Q: The target is a YjcQ family protein from Bacillota, possibly one domain of it, and the binder is a 67-residue minibinder. These are the two chains.
Target sequence: MNRKRAMYALLREIERGNEPTFKDFGLTNEMFGEIVELAMNEKLIADAIVKRAGCGNKVIYVILSNAKITMRGLDYLEENSALKKAYKGVKEIISWIH
Starting binder sequence: MTIEELADRIAENEFNPEVKVEAIKEIKKLNPDDDDIAYAIQLLSKKGMSDKQLEKFESKILKFLNQ

The two are predicted to dock like this:
Amino acid sequence: MNRKRAMYALLREIERGNEPTFKDFGLTNEMFGEIVELAMNEKLIADAIVKRAGCGNKVIYVILSNAKITMRGLDYLEENSALKKAYKGVKEIISWIH
Amino acid sequence: MTIEELADRIAENEFNPEVKVEAIKEIKKLNPDDDDIAYAIQLLSKKGMSDKQLEKFESKILKFLNQ
Repeated sequence: MNRKRAMYALLREIERGNEPTFKDFGLTNEMFGEIVELAMNEKLIADAIVKRAGCGNKVIYVILSNAKITMRGLDYLEENSALKKAYKGVKEIISWIH
Repeated sequence: MTIEELADRIAENEFNPEVKVEAIKEIKKLNPDDDDIAYAIQLLSKKGMSDKQLEKFESKILKFLNQ
């Protein structure tokens, strides 16, 4: 899985006001949660929820209903302008990152 | 019925416990894995279900699946 493309697609959809799911990415919930957490830790987005619990601290779910792109996230999208031309939208994410 | 259809039913009947209990029973019949449950929860959130109702759903479905 191409992590740079996955991050770009995530940020673009959140910037558009959309709430993509792990199924849109063809990922497990665990892998999707890791990408969302990375975006939050890098301050590219804010107010996403990645709920972890239980033995092994696994991702239970991801909530994007209040997620917002930050100014740093907008800079990320601009700095990766070549990906802007290649990204075709949510229905093409799976083929683009796999 | 799919997870998506059952989640829609639950979200449309947020204040009807009988409809929600029946929908959860139908989800169990699908032998859902962890990803299916996570998907249902994310769908309920997208449909506007409150955080309190999401916690109740998570708690009920996880207890049910661990039996």
Which part of the target is in play?

A: The site combines three kinds of surface. Target strands supply Ile49, Ile60, Tyr61, Val62 and Ile63, a largely greasy patch with one aromatic ring. Target helices add Phe22, Lys23, Asn29 and Phe32, and loops add Glu19, Pro20, Thr21, Thr28, Leu64, Ser65 and Asn66. The starting binder has no pose on this surface that the model trusts. All structures and effects discussed here are computed by a structure prediction model, not measured, and real binding may differ.

Q: The first mutant carries two substitutions in the binder, Ile10 to Val in helix 1 and Ile41 to Met in helix 3. How does it compare with the starting design?

A: It is a better predicted binder, and it becomes the parent. Because the start has no reliable pose, there are no old contacts to compare. In the new pose, binder Met41 lies against target Tyr61, while Val10 has no lasting contact with the target. Met is long, flexible and greasy, which plausibly suits an aromatic ring. Still, the two substitutions arrive together, so neither can be credited alone.

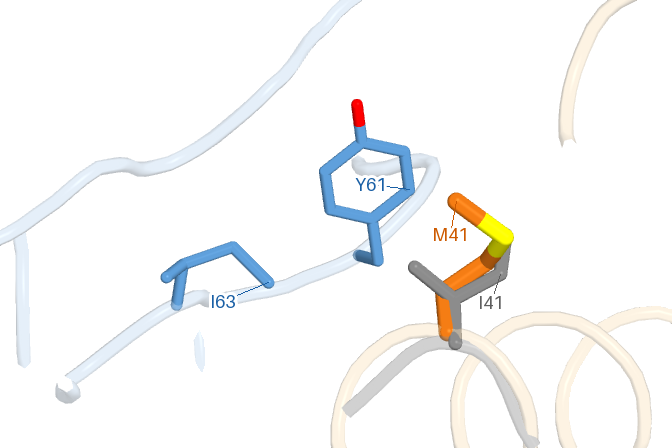
Ile41 to Met in the binder, with the old side chain gray, the new one orange, and target residues Tyr61 and Ile63 blue. Only one of the repeated predictions is pictured each time, with dashes for its possible hydrogen bonds; some don't hold up in repeat predictions, and the text doesn't count them.

Q: On that parent, take Asp51 to Val in binder helix 4, an acid replaced by a small greasy side chain. What does the model say?

A: Predicted binding is essentially unchanged, so the parent stays as it is. Asp51 makes no steady contact with the target, whereas Val51 settles against target Ile49. Elsewhere, the side chain of binder Gln42 gains a hydrogen bond to the backbone of target Phe22. Both changes look favorable, and the contacts don't explain why they bring no gain.

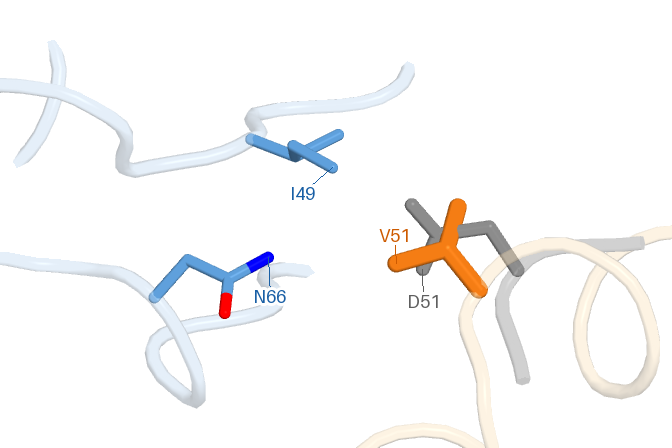
Asp51 to Val in the binder, shown with target residues Ile49 and Asn66.

Q: Next is Glu58 to Asp, also in binder helix 4. The charge stays and the side chain gets one carbon shorter. Does that matter?

A: Yes, the substitution is expected to reduce affinity, and the parent is kept. Glu58 forms a salt bridge with target Lys51, and it both hydrogen-bonds to and packs against target Tyr61. With Asp58 the model no longer offers a pose it trusts, so the new contacts can't be read. A likely reason is reach: the shorter acid may not be able to serve both target residues.

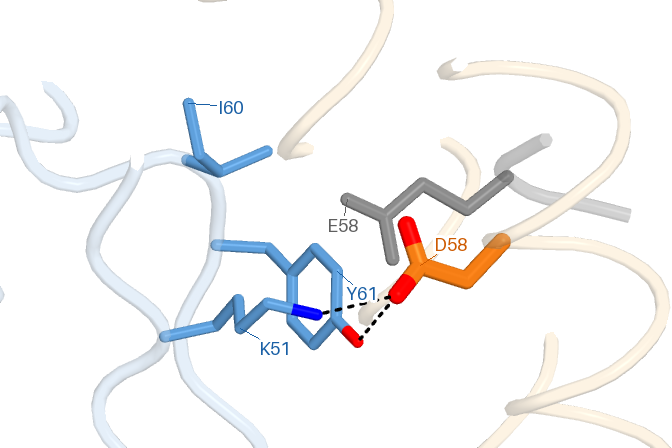
Glu58 to Asp in the binder, shown with target residues Lys51, Ile60 and Tyr61.

Q: What about Glu58 to His at the same position, where the acid gives way to a mostly neutral aromatic ring?

A: Predicted binding is much stronger, and His58 joins the parent. Glu58's salt bridge to target Lys51 and its hydrogen bond to Tyr61 are gone. In their place, His58 packs against target Ile60 and Tyr61, and binder Glu55 picks up a salt bridge with Lys51. The inference is that a flat ring suits this greasy, aromatic spot better than an acid does.

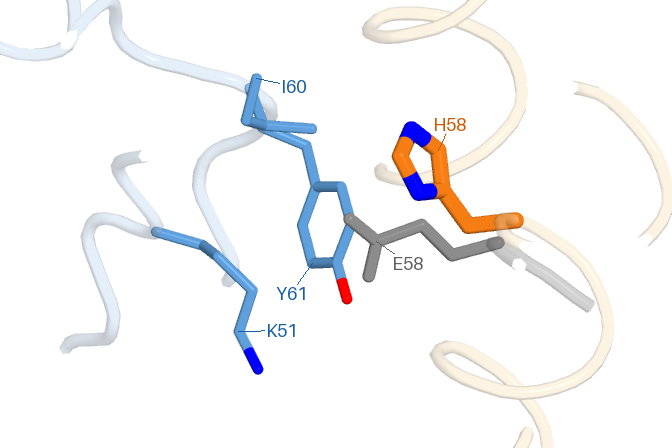
Glu58 to His in the binder, shown with target residues Lys51, Ile60 and Tyr61.

Q: The parent now has Val10, Met41 and His58. Consider Ala38 to Lys in binder helix 3, from a very small side chain to a long, charged one.

A: This mutant is much less likely to bind, by the model, and the parent stands. Ala38 sits close against target Asn29 and Tyr61. Once Lys38 replaces it, no dependable pose remains. Size is the probable problem, since a long side chain needs room that a snugly placed Ala doesn't.

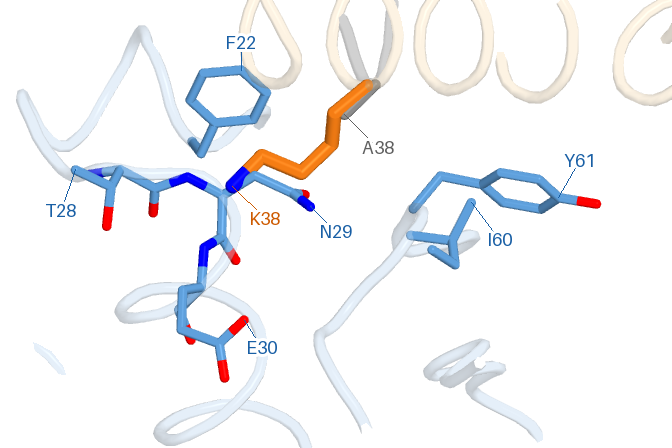
Ala38 to Lys in the binder, laid onto the parent's pose, with target residues Phe22, Thr28, Asn29, Glu30, Ile60 and Tyr61.

Q: One helical turn earlier is Asp35. What happens with Asp35 to Tyr, which swaps a small acid for a large aromatic residue?

A: The substitution is expected to hurt badly, so Asp35 remains. In the parent, Asp35 touches target Phe22 and Thr28, and its side chain hydrogen-bonds to the backbone of target Asn29. The model finds no convincing pose with Tyr35. Tyr is far bulkier and lacks the acid group, and either difference could be to blame.

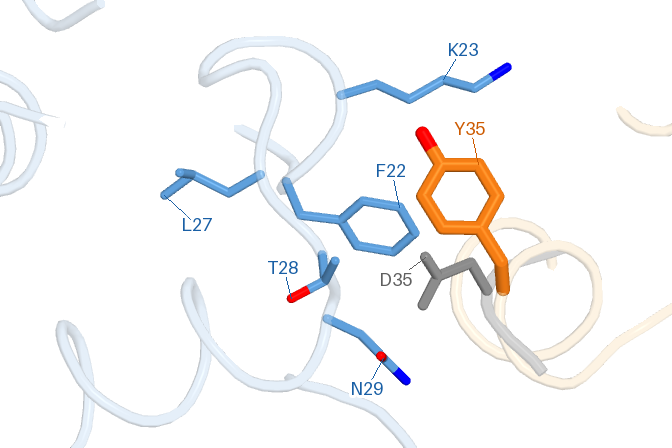
Asp35 to Tyr in the binder, shown with target residues Phe22, Lys23, Leu27, Thr28 and Asn29.

Q: Lys46 lies further along helix 3. How does Lys46 to His fare, with a shorter side chain that is mostly uncharged?

A: It is a poorer predicted binder, and the parent is unchanged. The side chain of Lys46 hydrogen-bonds to the backbone of target Glu19 and also packs against that residue. His46 keeps the packing and still hydrogen-bonds to Glu19, while binder Glu55 now rests against target Lys51. Since the contacts are largely preserved, the loss may come from charge: Lys is reliably positive beside an acidic Glu, and His is not.

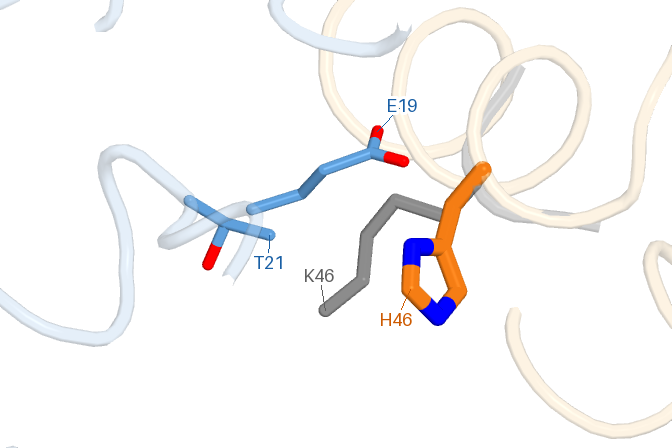
Lys46 to His in the binder, shown with target residues Glu19 and Thr21.

Q: Asp51 to Val can be tried again, now that the parent has His58 instead of Glu58. Is the answer the same?

A: No, this time predicted binding is much stronger, and Val51 is carried forward. Asp51 has only a marginal contact with target Ile49 and Ile63, while Val51 packs firmly against Ile49. Binder Gln42 gives up a side-chain hydrogen bond to the backbone of target Pro20 and gains two, to the backbones of Phe22 and Val62. Binder Ser45 gains a hydrogen bond to target Glu19. The costs are Asp35's contact with Thr28 and Glu55's salt bridge with Lys51. A greasy side chain plausibly suits Ile49 better than an acid, but the benefit appears only with His58 present, and the contacts don't show why.

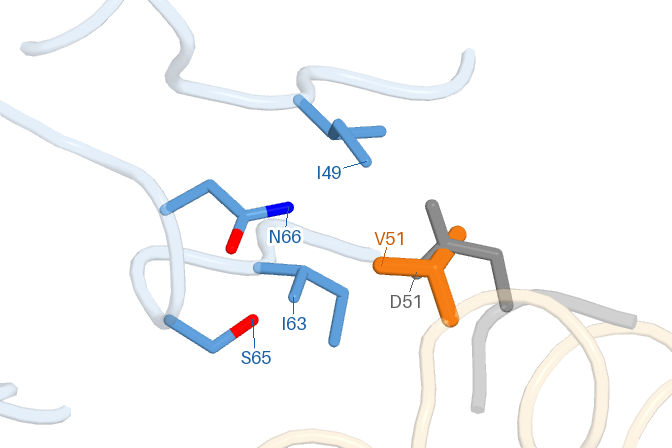
Asp51 to Val in the binder with His58 present, shown with target residues Ile49, Ile63, Ser65 and Asn66.

Q: So the parent now holds Val10, Met41, Val51 and His58. What if Met41 is cut back with Met41 to Ala?

A: The mutant is a much poorer predicted binder, and Met41 stays. Met41 packs against target Tyr61, and Ala41 still reaches that ring. Binder Glu55 even gains a hydrogen bond to Tyr61, but binder Ala38 loses its own contact there. The likeliest reading is that Ala is too small to cover the ring well.

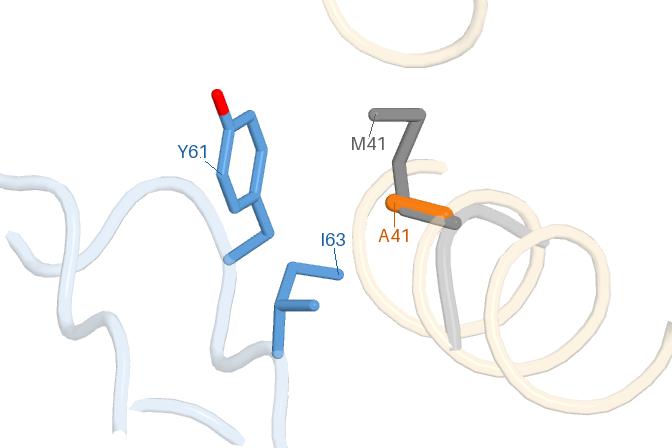
Met41 to Ala in the binder, shown with target residues Tyr61 and Ile63.

Q: Tyr39, in the same helix, could become a larger aromatic. What does Tyr39 to Trp do?

A: It is expected to reduce affinity, so the parent keeps Tyr39. Tyr39 packs against target Thr21, Phe22 and Lys23, and Trp39 touches the same three residues. The one listed loss is elsewhere, between binder Ala38 and target Tyr61. Perhaps the bulkier Trp shifts the fit slightly, though the contacts alone don't settle it.

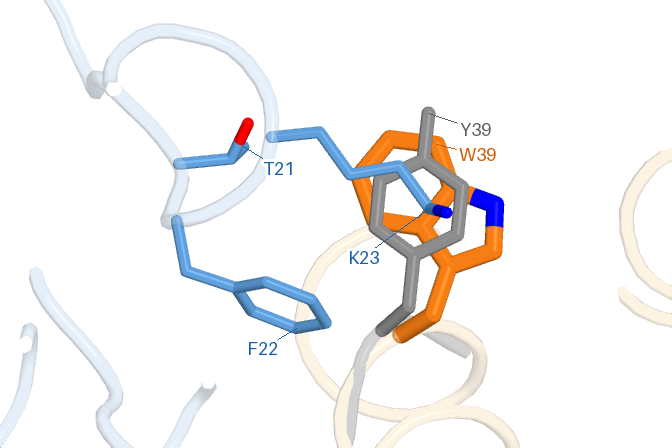
Tyr39 to Trp in the binder, shown with target residues Thr21, Phe22 and Lys23.

Q: Here is a double mutant: Ala38 to Leu in helix 3 together with Val51 to Phe in helix 4. Both side chains get bigger and stay greasy.

A: By the model it is much less likely to bind, and both parent residues are retained. Ala38 lies against target Asn29 and Tyr61, and Val51 against Ile49. With the pair replaced, no pose is trustworthy enough to read. Extra bulk is a reasonable suspect, but this mutant can't say which substitution does the harm.

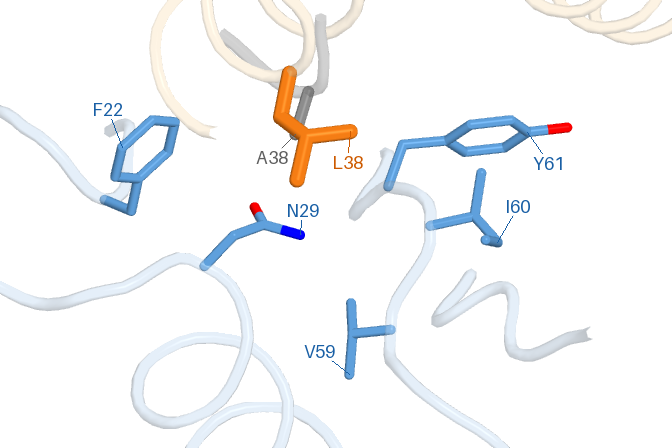
Ala38 to Leu in the binder, from the double mutant with Val51 to Phe, shown with target residues Phe22, Asn29, Val59, Ile60 and Tyr61.

Q: Back to position 41, with Met41 to Val. This side chain is shorter than Met but larger than Ala.

A: Predicted binding is about level with the parent, which is left as it is. Met41 packs against target Tyr61. Val41 does too, and it adds contact with Ile63, while binder Ser45 loses its own contact with Ile63. Val seems to keep enough greasy surface to stand in for Met, where Ala does not.

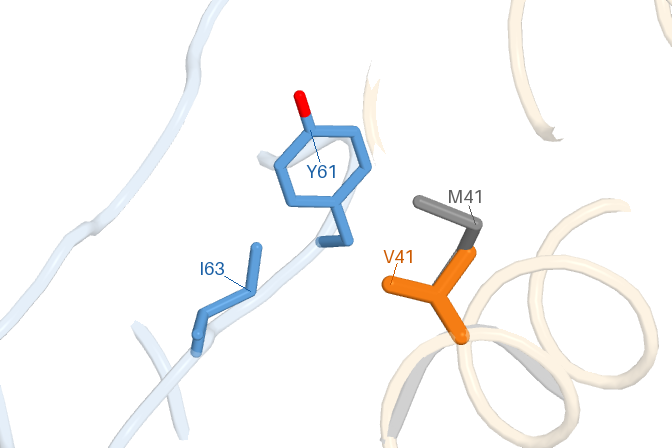
Met41 to Val in the binder, shown with target residues Tyr61 and Ile63.

Q: And Tyr39 to Leu, which stays greasy but loses the aromatic ring and the hydroxyl?

A: This substitution is expected to hurt a great deal, and Tyr39 remains. Leu39 still packs against target Phe22 and Lys23 but loses Thr21. Around it, Gln42 trades its hydrogen bond to the backbone of Val62 for one to the backbone of Pro20, and Ser45 trades Glu19 for Ser65. The smaller, ringless side chain probably covers this patch less well.

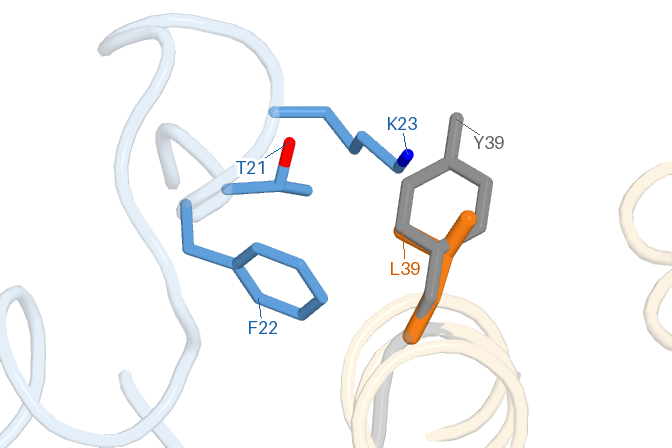
Tyr39 to Leu in the binder, shown with target residues Thr21, Phe22 and Lys23.

Q: Lys63 is near the end of helix 4. What follows from Lys63 to Glu, a full reversal of charge?

A: The model sees no real difference, and the parent is kept. Neither Lys63 nor Glu63 has a steady contact with the target. The simplest inference is that the position lies too far from the interface for its charge to count.

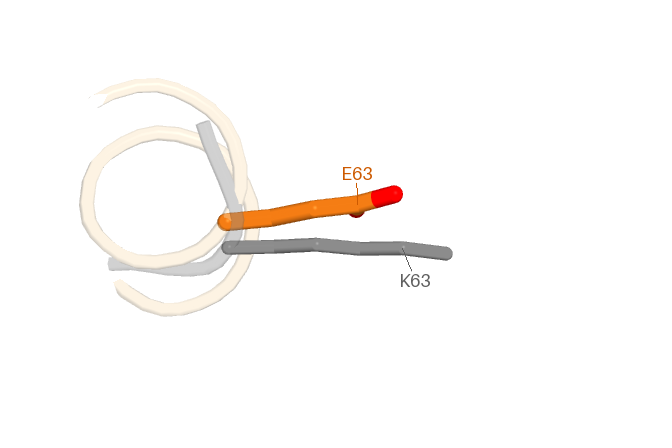
Lys63 to Glu in the binder, with no target residue close enough to be drawn.

Q: Pro32 sits in a loop of the binder. Does Pro32 to Lys change anything?

A: Predicted affinity holds steady, so Pro32 stays. Neither residue makes lasting contact with the target, which probably explains the flat result. The model also shows no penalty for giving up the rigid Pro here.

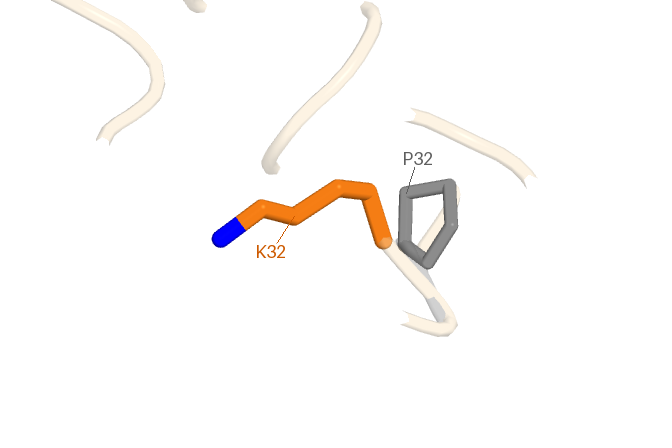
Pro32 to Lys in the binder, with no target residue close enough to be drawn.

Q: Ala38 to Thr is a gentler change than Lys or Leu, adding only a little bulk and a hydroxyl. How does it do?

A: It is a far poorer predicted binder, and Ala38 is retained. The parent's Ala38 contacts target Asn29 and Tyr61, and with Thr38 the model has no pose it can stand behind. Even modest extra size seems to be too much at this spot.

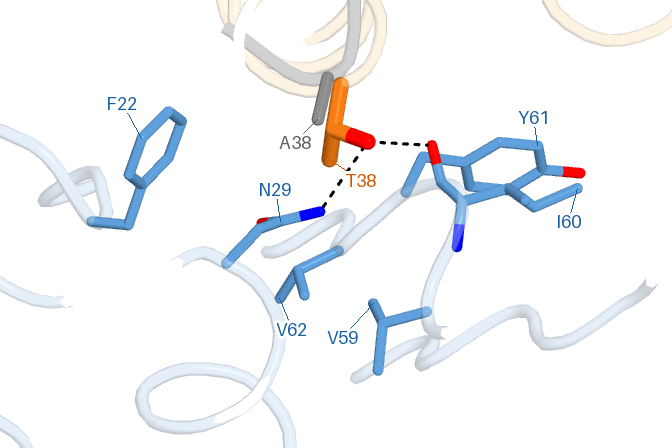
Ala38 to Thr in the binder, shown with target residues Phe22, Asn29, Val59, Ile60, Tyr61 and Val62.

Q: Another double mutant joins Asp35 to Ala with Tyr39 to Lys, both in helix 3. What is its outcome?

A: Predicted binding is much weaker, and the parent survives intact. Asp35 packs against target Phe22, and Tyr39 against Thr21, Phe22 and Lys23. No reliable pose remains after the two substitutions. Lys39 would put a positive charge near target Lys23, a plausible source of repulsion, but the two effects can't be separated.

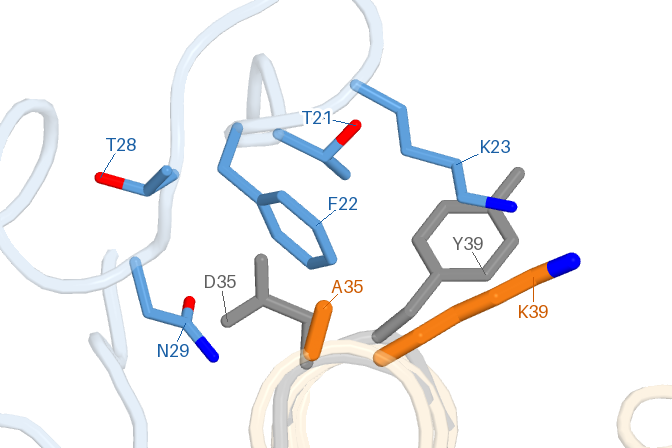
Asp35 to Ala and Tyr39 to Lys in the binder, shown with target residues Thr21, Phe22, Lys23, Thr28 and Asn29.

Q: Which design is the best overall, then?

A: It is the parent with Val10, Met41, Val51 and His58, a much better predicted binder than the start and one with a confident modelled interface.
Final binder sequence: MTIEELADRVAENEFNPEVKVEAIKEIKKLNPDDDDIAYAMQLLSKKGMSVKQLEKFHSKILKFLNQ

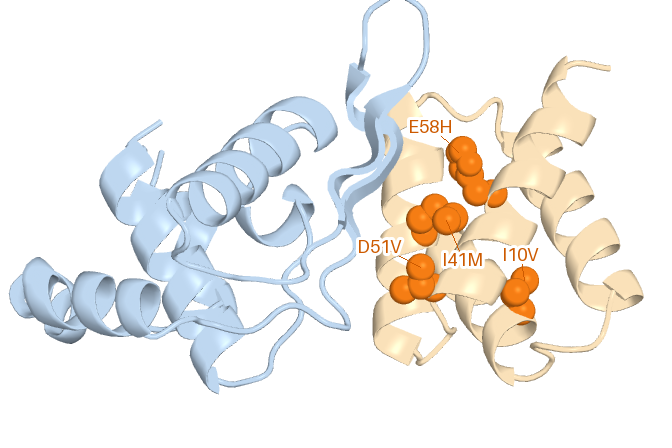
The whole final complex, with the target pale blue, the binder pale orange, and the side chains that differ from the start as orange spheres.

Q: What does this target want from a binder?

A: The predictions favor a helix 3 that fits closely and a helix 4 that is greasy where it meets the strands. Position 38 should stay Ala: Lys and Thr each fail alone, and Leu fails alongside Phe51. Position 39 favors Tyr against target Thr21, Phe22 and Lys23, with Trp weaker and Leu much weaker. Position 41 needs a mid-sized greasy side chain on Tyr61, either Met or Val, but not Ala.

Asp is favored at position 35 over Tyr, while Ala there was tested only together with Lys39. Lys is favored over His at position 46, beside target Glu19. In helix 4, His58 outdoes Glu and Asp against Ile60 and Tyr61, and Val51 on Ile49 pays off only once His58 is in place. Gln42, Ser45 and Leu54 also touch the target in the final model, but no substitution tests them. Positions 32 and 63 tolerate the changes tried, so they offer little leverage on binding. The main things to avoid are added bulk at position 38, a bulky aromatic at position 35, and trimming positions 39 or 41.